Scientist: How does a nanobody grip a surface that mixes lysines and arginines with histidines, asparagines and small nonpolar patches? Covering charged groups costs them water, so the binder must offer something in return. Our target is a bacterial toxin 50 domain-containing protein.

Target sequence: MAPGFPEALSARQSADEAIEAVQAADKAPDTTDATRGFFTPKIEEGKQGKHIPGHNNFMPGKSEFTHPDPQHLVDNFAGTGQPANNVPRGQPGFKERVDFGQIIGNYVDPSTGEKLPTTKGIIHYSKAGVHIVPARP

Starting nanobody: EVQLLESGGGLVQPGGSLRLSCAASGRTLSNSEMAWFRQAPGKERELVSEIEDDGDTEYADSVKGRFTISRDNSKNTLYLQMNSLKPEDTAVYYCNAFVVVGYGDEFYWGQGTLVTVSS

The predicted pose of the binder on its target:
């Protein structure tokens, strides 16, 4: 099934529905250049810090984000993941599963405390920004 | 299996108050992120307020200062206190639970409870 079916996006990732709706395949300027850069999701440091060992906000028992640059991961991967819920993509409350292709930290099993290194995470979208939670590998 | 059941909706005049409840059954959700969403006729469902397992909260700008989300883990219940209601708050309100950290596939909605704000 070809990409470009907005309703089929639950099975295939598309970068941004708003951009697709604005232009056909041959049109530029792409809103991803200026407008997307202006609206590129930013890591919400307070929420990300809940998952970073050593951070003032760190909460023991949560999955641990250990990659040095969460903003870089968001810049390259936001919008590419598989939707984890049916909230419209990019809106507050949207969540997407992403395989970052490199270790980003440890998944922590909430029932056993077992820690597993993982390349996978969930990008959580809020009004103020986003944050990455390491997920089960 | 988790079930979410909303209650407390109804007809209220502008400036009035309502308290919504969402009782969860099937699993204790104390480790889950929970939220209230709403959907007005002809509009997409939007986040109203969200509460994390650690008690941290967020609010849509349109409801800040008027709405308060809370949870009672001993009763496995989520609440939304809605004060100073306006006609634009008219919507079906949905309870939502999303599994805390590492359970990104578990996502639950209630059936919704209608709130109508009109003179």
């Amino acid at each position: 099934m070809a990409p470009g079916f907005p309703e089929a996006l639950s099975a295939r990732q598309s970068a941004d529905e708003a951009i697709e709706a604005v232009q056909a395949a041959d049109k530029a300027p792409d809103t991803t250049d200026a407008t997307r850069g202006f609206f590129t999701p930013k890591i919400e440091e307070g929420k990300q810090g809940k998952h970073i060992p050593g951070h003032n906000n760190f909460m023991p028992g949560k999955s641990e984000f250990t990659h040095p640059d969460p903003q870089h991961l968001v810049d390259n991967f936001a919008g590419t993941g598989q939707p984890a819920n049916n909230v419209p993509r990019g809106q507050p409350g949207f969540k997407e599963r992403v395989d970052f292709g490199q270790i980003i930290g440890n998944y922590v099993d909430p029932s056993t405390g077992e820690k597993l290194p993982t390349t996978k995470g969930i990008i959580h979208y809020s009004k103020a920004g986003v944050h990455i939670v390491p997920a089960r590998p | 299996e988790v079930q979410l059941l909303e209650s407390g909706g109804g007809l209220v005049q502008p400036g009035g108050s309502l308290r919504l409840s969402c009782a969860a059954s099937g699993r204790t959700l104390s480790n889950s992120e929970m939220a209230w969403f709403r959907q007005a006729p002809g509009k997409e469902r939007e986040l109203v307020s969200e509460i994390e397992d650690d008690g941290d909260t967020e609010y849509a700008d349109s409801v800040k200062g008027r709405f308060t989300i809370s949870r009672d883990n001993s009763k496995n219940t989520l609440y939304l206190q809605m004060n100073s209601l306006k006609p634009e708050d008219t919507a079906v309100y949905y309870c939502n639970a999303f599994v805390v950290v590492g359970y990104g596939d578990e996502f639950y909605w209630g059936q919704g409870t209608l709130v109508t704000v009109s003179s």

Colleague: All structures and outcomes here are predictions, and experiments might show otherwise. Each candidate alters the incumbent, the best nanobody so far. Numbering is sequential along each chain, with no antibody scheme.

Scientist: What does p.Asp56Leu do in CDR2?

Colleague: Predicted binding is reduced. Binder Asp56 forms a salt bridge with target Lys50, which leucine cannot make. The candidate has no reliable pose, and aspartate stays.

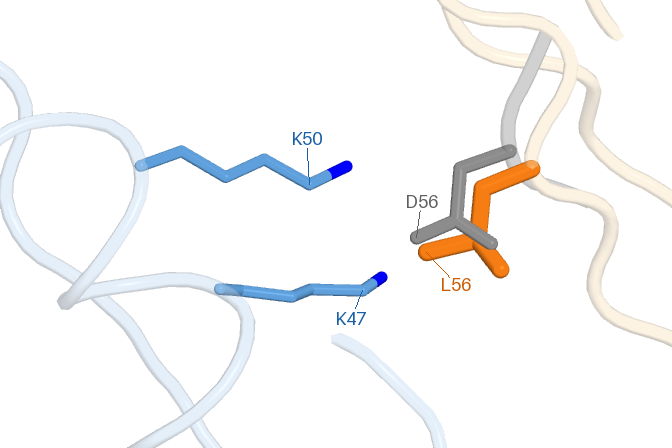
The p.Asp56Leu site, with the old side chain gray, the new one orange, and target Lys47 and Lys50 blue. These views use one predicted model apiece and draw its polar contacts as dashes; the discussion ignores those that don't recur across predictions.

Scientist: And nearby p.Asp54Gly?

Colleague: It scores below the incumbent, with uncertain placement. Binder Asp54 pairs with target Lys50 and rests against Met59. Glycine gives up both charge and side chain, and may loosen the loop.

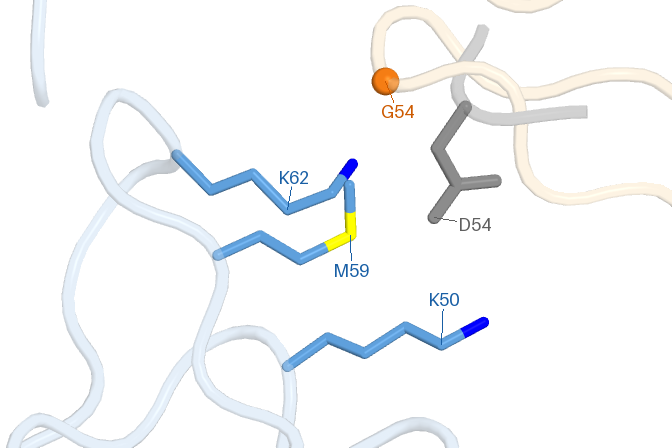
Replacement p.Asp54Gly beside target Lys50, Met59 and Lys62.

Scientist: What about p.Gly102Lys in CDR3?

Colleague: Predicted binding is essentially unchanged, so glycine stays. It only grazes target Tyr107 and Arg136; the lysine variant adds a backbone hydrogen bond to Arg136 without evident benefit.

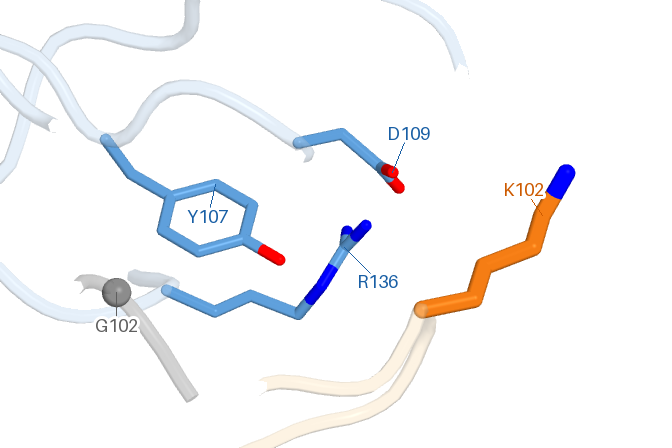
Replacement p.Gly102Lys near target Tyr107 and Arg136, with the old binder overlaid on the new pose.

Scientist: How does p.Asp54Ile/p.Tyr103Leu fare?

Colleague: It is far inferior by the score and cannot be placed reliably. Isoleucine forfeits the bridge to target Lys50, while leucine replaces a CDR3 ring that brushes target Tyr107 and Arg136. Their separate costs are unknown.

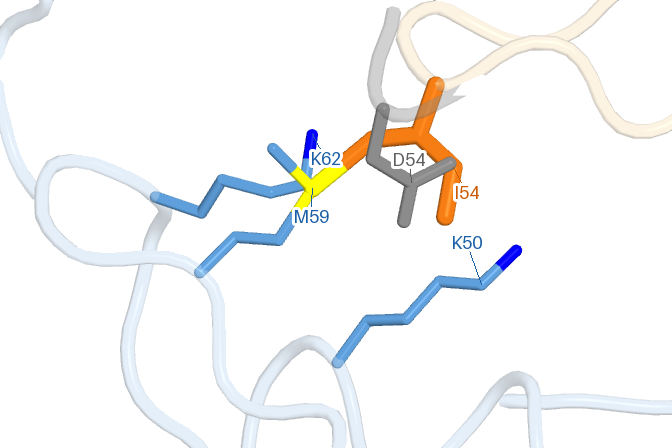
Replacement p.Asp54Ile beside target Lys50, Met59 and Lys62.

Scientist: And p.Phe107Thr in CDR3?

Colleague: That scores above the starting design and becomes the incumbent. Both side chains lie against target Asn85, but the pose shifts and binder framework Trp109 meets target Val87. The smaller residue may let the nanobody settle more comfortably.

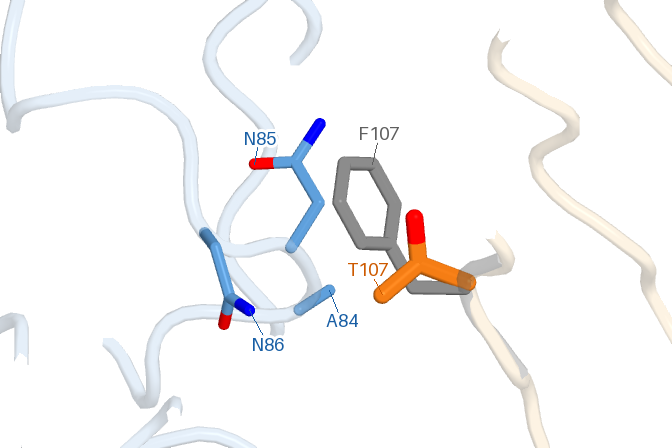
Replacement p.Phe107Thr near target Ala84, Asn85 and Asn86, with the old binder overlaid on the new pose.

Scientist: What happens with p.Asp54Val?

Colleague: Predicted binding is reduced. Valine still touches target Met59 but loses the Lys50 bridge, and the shifted pose's new contacts with target His124, Pro110 and Arg97 do not compensate. Glycine, isoleucine and valine all lack the negative charge, suggesting that it matters here.

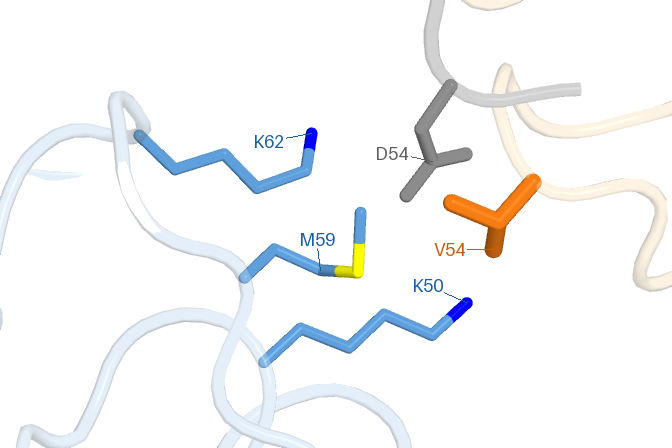
Replacement p.Asp54Val beside target Lys50, Met59 and Lys62.

Scientist: How about p.Glu50Asp/p.Phe98Val, in CDR2 and CDR3?

Colleague: The pair scores far below the incumbent, with no dependable pose. Binder Glu50 bridges to target Lys95, and binder Phe98 nestles against target Ala84, Lys95 and Ile122. Both replacements shorten the reach, so either could be responsible.

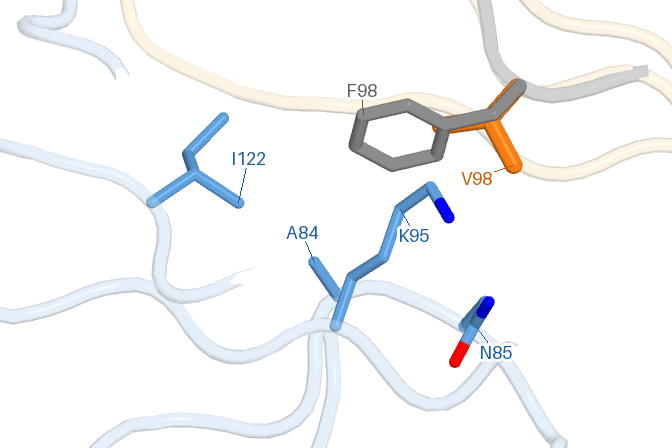
Replacement p.Phe98Val near target Ala84, Lys95 and Ile122, with the variant overlaid on the earlier pose.

Scientist: And p.Asp53Glu/p.Phe98Leu, in the same loops?

Colleague: Predicted binding is greatly reduced, and placement is uncertain. Binder Asp53 pairs with target Lys62. Glutamate keeps the charge but may misplace it, while leucine stays nonpolar but lacks phenylalanine's broad face. Neither effect is isolated.

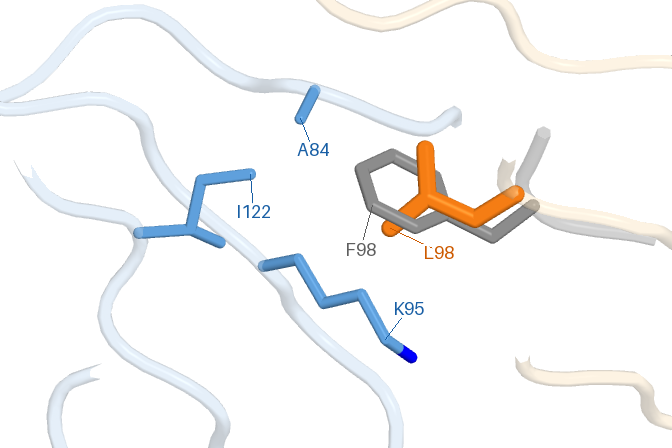
Replacement p.Phe98Leu among target Ala84, Lys95 and Ile122.

Scientist: What does p.Glu33Gln do in CDR1?

Colleague: It scores level with the incumbent and is not kept. The salt bridge to target Lys95 becomes a hydrogen bond, and as the pose shifts, binder Glu52 loses its bridge to target Lys50. Charge at position 33 appears dispensable.

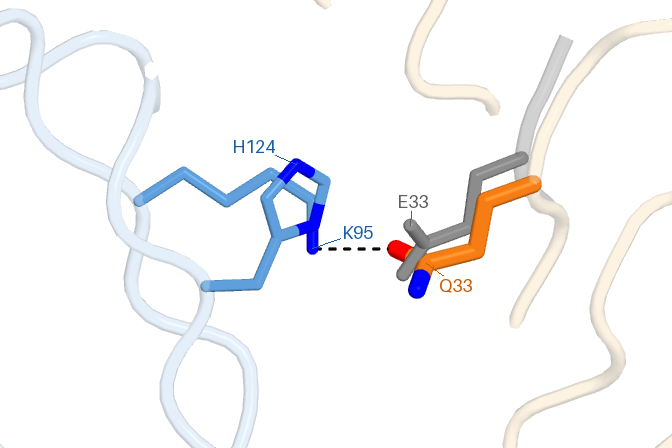
Replacement p.Glu33Gln beside target Lys95 and His124.

Scientist: And p.Glu52Tyr in CDR2?

Colleague: This candidate is inferior by the score. Glutamate bridges to target Lys47 and Lys50, whereas tyrosine only leans on Lys47. The shifted pose adds a hydrogen bond from binder Glu33 to target His124, apparently too little to repay the lost charge pairing.

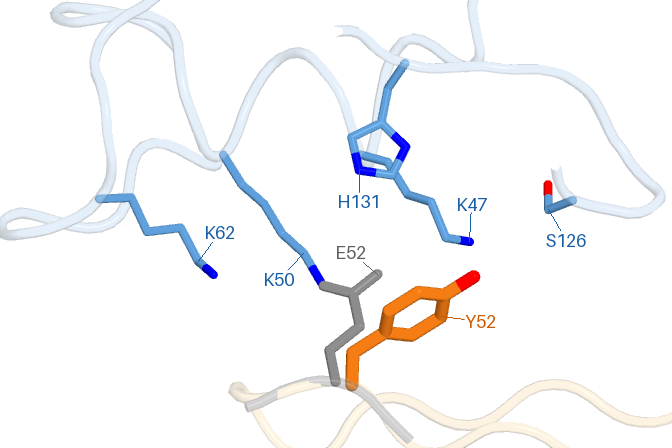
Replacement p.Glu52Tyr near target Lys47, Lys50 and Lys62.

Scientist: What about p.Glu33Tyr?

Colleague: Predicted binding is improved, and tyrosine carries forward. It trades the salt bridge for packing against target Lys95 and His124, plus a hydrogen bond to His131. Ring and hydroxyl seem to suit this spot, even though binder Glu58 loses its bridge to target Lys47.

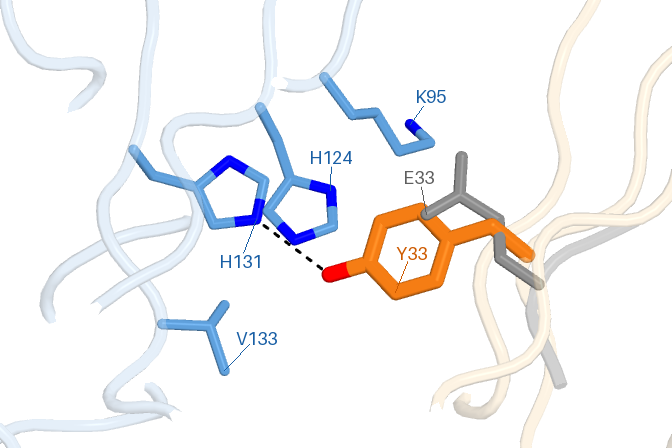
Replacement p.Glu33Tyr among target Lys95, His124 and His131.

Scientist: How does p.Met34Leu/p.Glu58Asp do, in CDR1 and CDR2?

Colleague: It is superior by the score, so both are kept. Binder Asp58 preserves the contact with target Ser126 and the hydrogen bond to the Lys127 backbone, while no longer crowding negatively charged target Glu44. Less repulsion may help. Binder position 34 makes no lasting target contact either way, but could contribute through the fold.

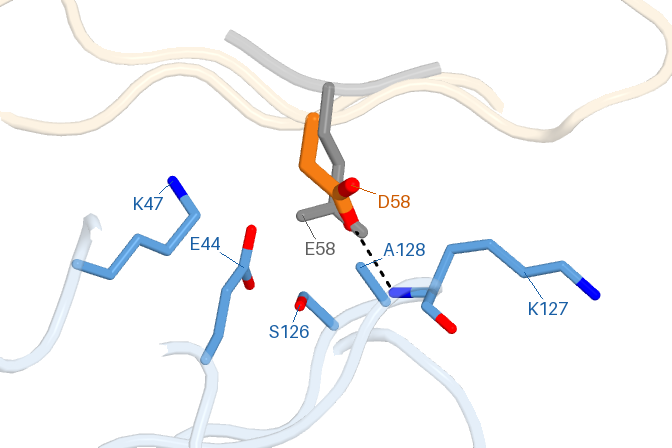
Replacement p.Glu58Asp near target Glu44, Ser126 and Lys127.

Scientist: And p.Tyr33Asp/p.Asp105Tyr?

Colleague: That scores far below the incumbent. Binder Asp33 bridges to target Lys95 but gives up the ring's packing on Lys95 and His124. In CDR3, Tyr105 touches target Ala84 and Arg97 and hydrogen-bonds to the Pro83 backbone, yet sacrifices aspartate's bridge to Arg97. Either loss may outweigh the new contacts.

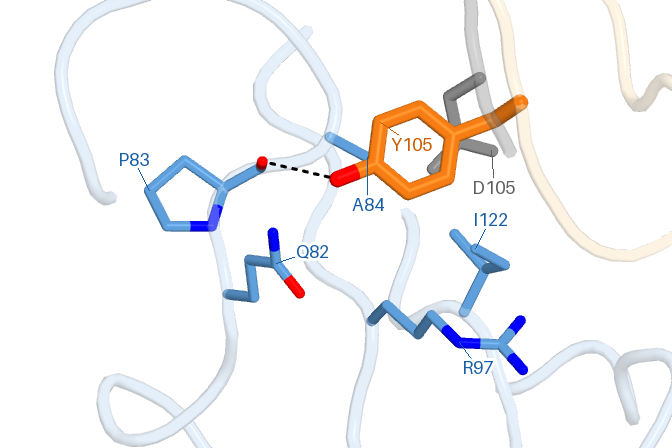
Replacement p.Asp105Tyr beside target Pro83, Ala84 and Arg97.

Scientist: What comes of p.Thr107Asp?

Colleague: Predicted binding is about unchanged, and the incumbent stands. Aspartate still meets target Asn85 and adds a hydrogen bond to the Asn86 backbone. Elsewhere, binder Asp58 leaves target Ser126 and Lys127 for a Lys47 bridge close to Glu44, so gains and losses may cancel.

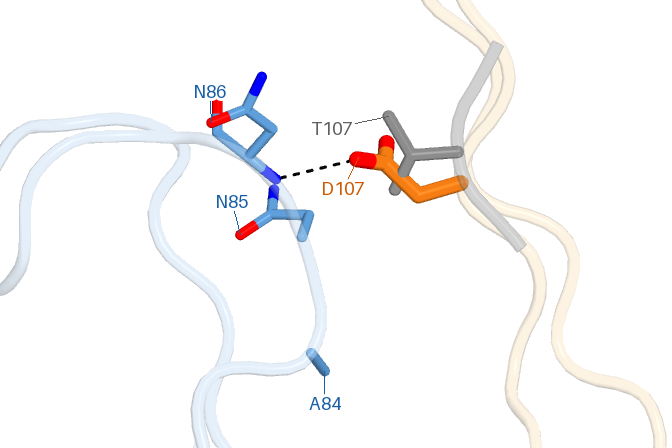
Replacement p.Thr107Asp beside target Ala84, Asn85 and Asn86.

Scientist: How about p.Tyr33Trp/p.Phe98Gln?

Colleague: It is far inferior by the score, with no trustworthy pose. Both original rings press against target Lys95 and His124. Tryptophan may be too bulky, or glutamine too polar. Every candidate replacing binder Phe98 fares badly, though each carries another replacement.

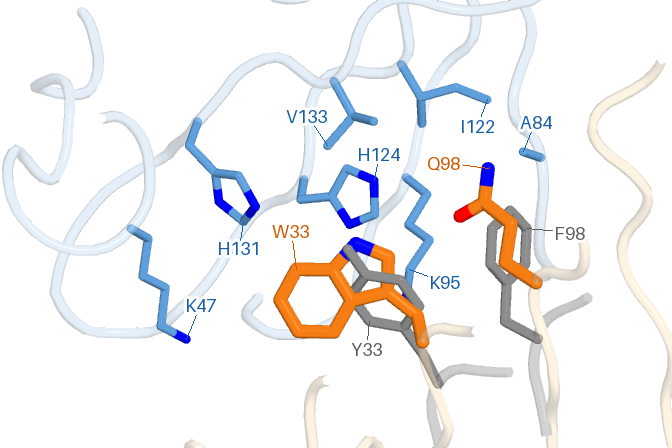
Replacements p.Tyr33Trp/p.Phe98Gln near target Lys95, Ile122, His124 and His131.

Scientist: And p.Asp58Arg?

Colleague: Predicted binding is reduced. Arginine bridges to target Glu44 and hydrogen-bonds to Ser126, but approaches positive Lys47 and loses the Lys127 backbone bond. Binder Tyr33, Tyr103 and Asp105 also lose some packing. With both charges nearby, a long positive side chain seems to bring its own repulsion.

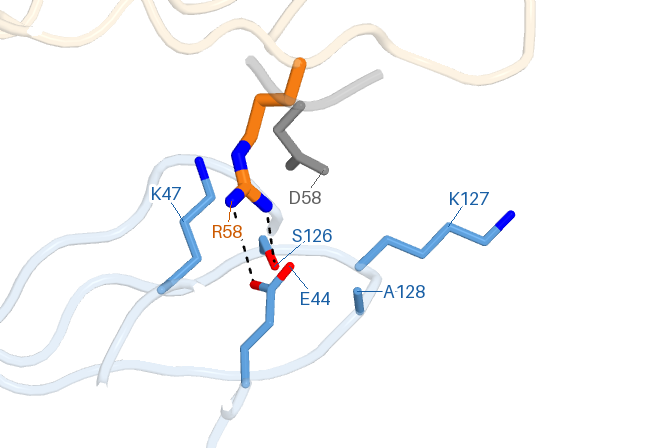
Replacement p.Asp58Arg near target Glu44, Lys47 and Ser126.

Scientist: What does p.Gly104Gln/p.Thr107Asp do in CDR3?

Colleague: It scores above the incumbent, and both are kept. Binder Gln104, like glycine, only skims target Arg97, while binder Asp107 again bonds to the target Asn86 backbone. Binder Asp58 again switches to target Lys47, binder Asn31 gains target Pro110, and binder Trp109 loses a hydrogen bond to target Asn86. Since Asp107 alone is neutral, Gln104 seems to contribute, alone or in combination, but its contacts do not explain how.

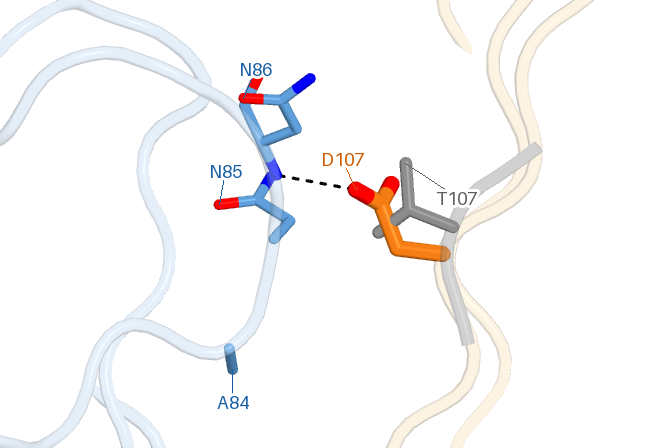
Replacement p.Thr107Asp with target Ala84, Asn85 and Asn86.

Scientist: Which design is best overall?

Colleague: The one carrying p.Glu33Tyr/p.Met34Leu/p.Glu58Asp/p.Gly104Gln/p.Phe107Asp. It scores far above the start, and its interface is predicted with confidence.

Final sequence: EVQLLESGGGLVQPGGSLRLSCAASGRTLSNSYLAWFRQAPGKERELVSEIEDDGDTDYADSVKGRFTISRDNSKNTLYLQMNSLKPEDTAVYYCNAFVVVGYQDEDYWGQGTLVTVSS

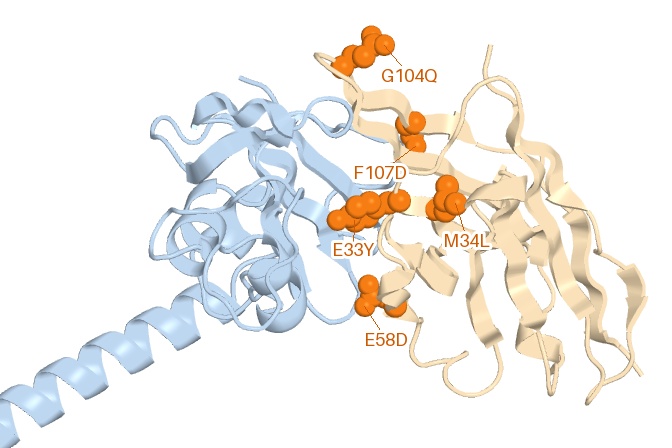
The final complex, with the target pale blue, the binder pale orange, and side chains differing from the start as orange spheres.

Scientist: So what does this target want from a binder?

Colleague: The predictions favor an acidic CDR2, with Glu52, Asp53, Asp54 and Asp56 facing target Lys47, Lys50 and Lys62. Binder Glu50, Asp61 and Asp105 extend that pairing to target Lys95, Lys127 and Arg97, respectively.

Around target Lys95 and His124, they favor aromatic packing: tyrosine at binder position 33 and, on evidence from paired replacements only, phenylalanine at 98. Beside target Asn85, a small polar residue at binder position 107 is preferred to phenylalanine. Framework Phe37, Leu47 and Trp109 cover target Val87 and Pro92, though no candidate tests them. Binder Leu34, Asp58 and Gln104 belong to favorable pairs, with their individual roles unresolved.

The predictions discourage removing the charge at binder positions 52, 54 or 56, placing arginine at 58, and probably shrinking Phe98. A new contact is worth judging against whatever it displaces.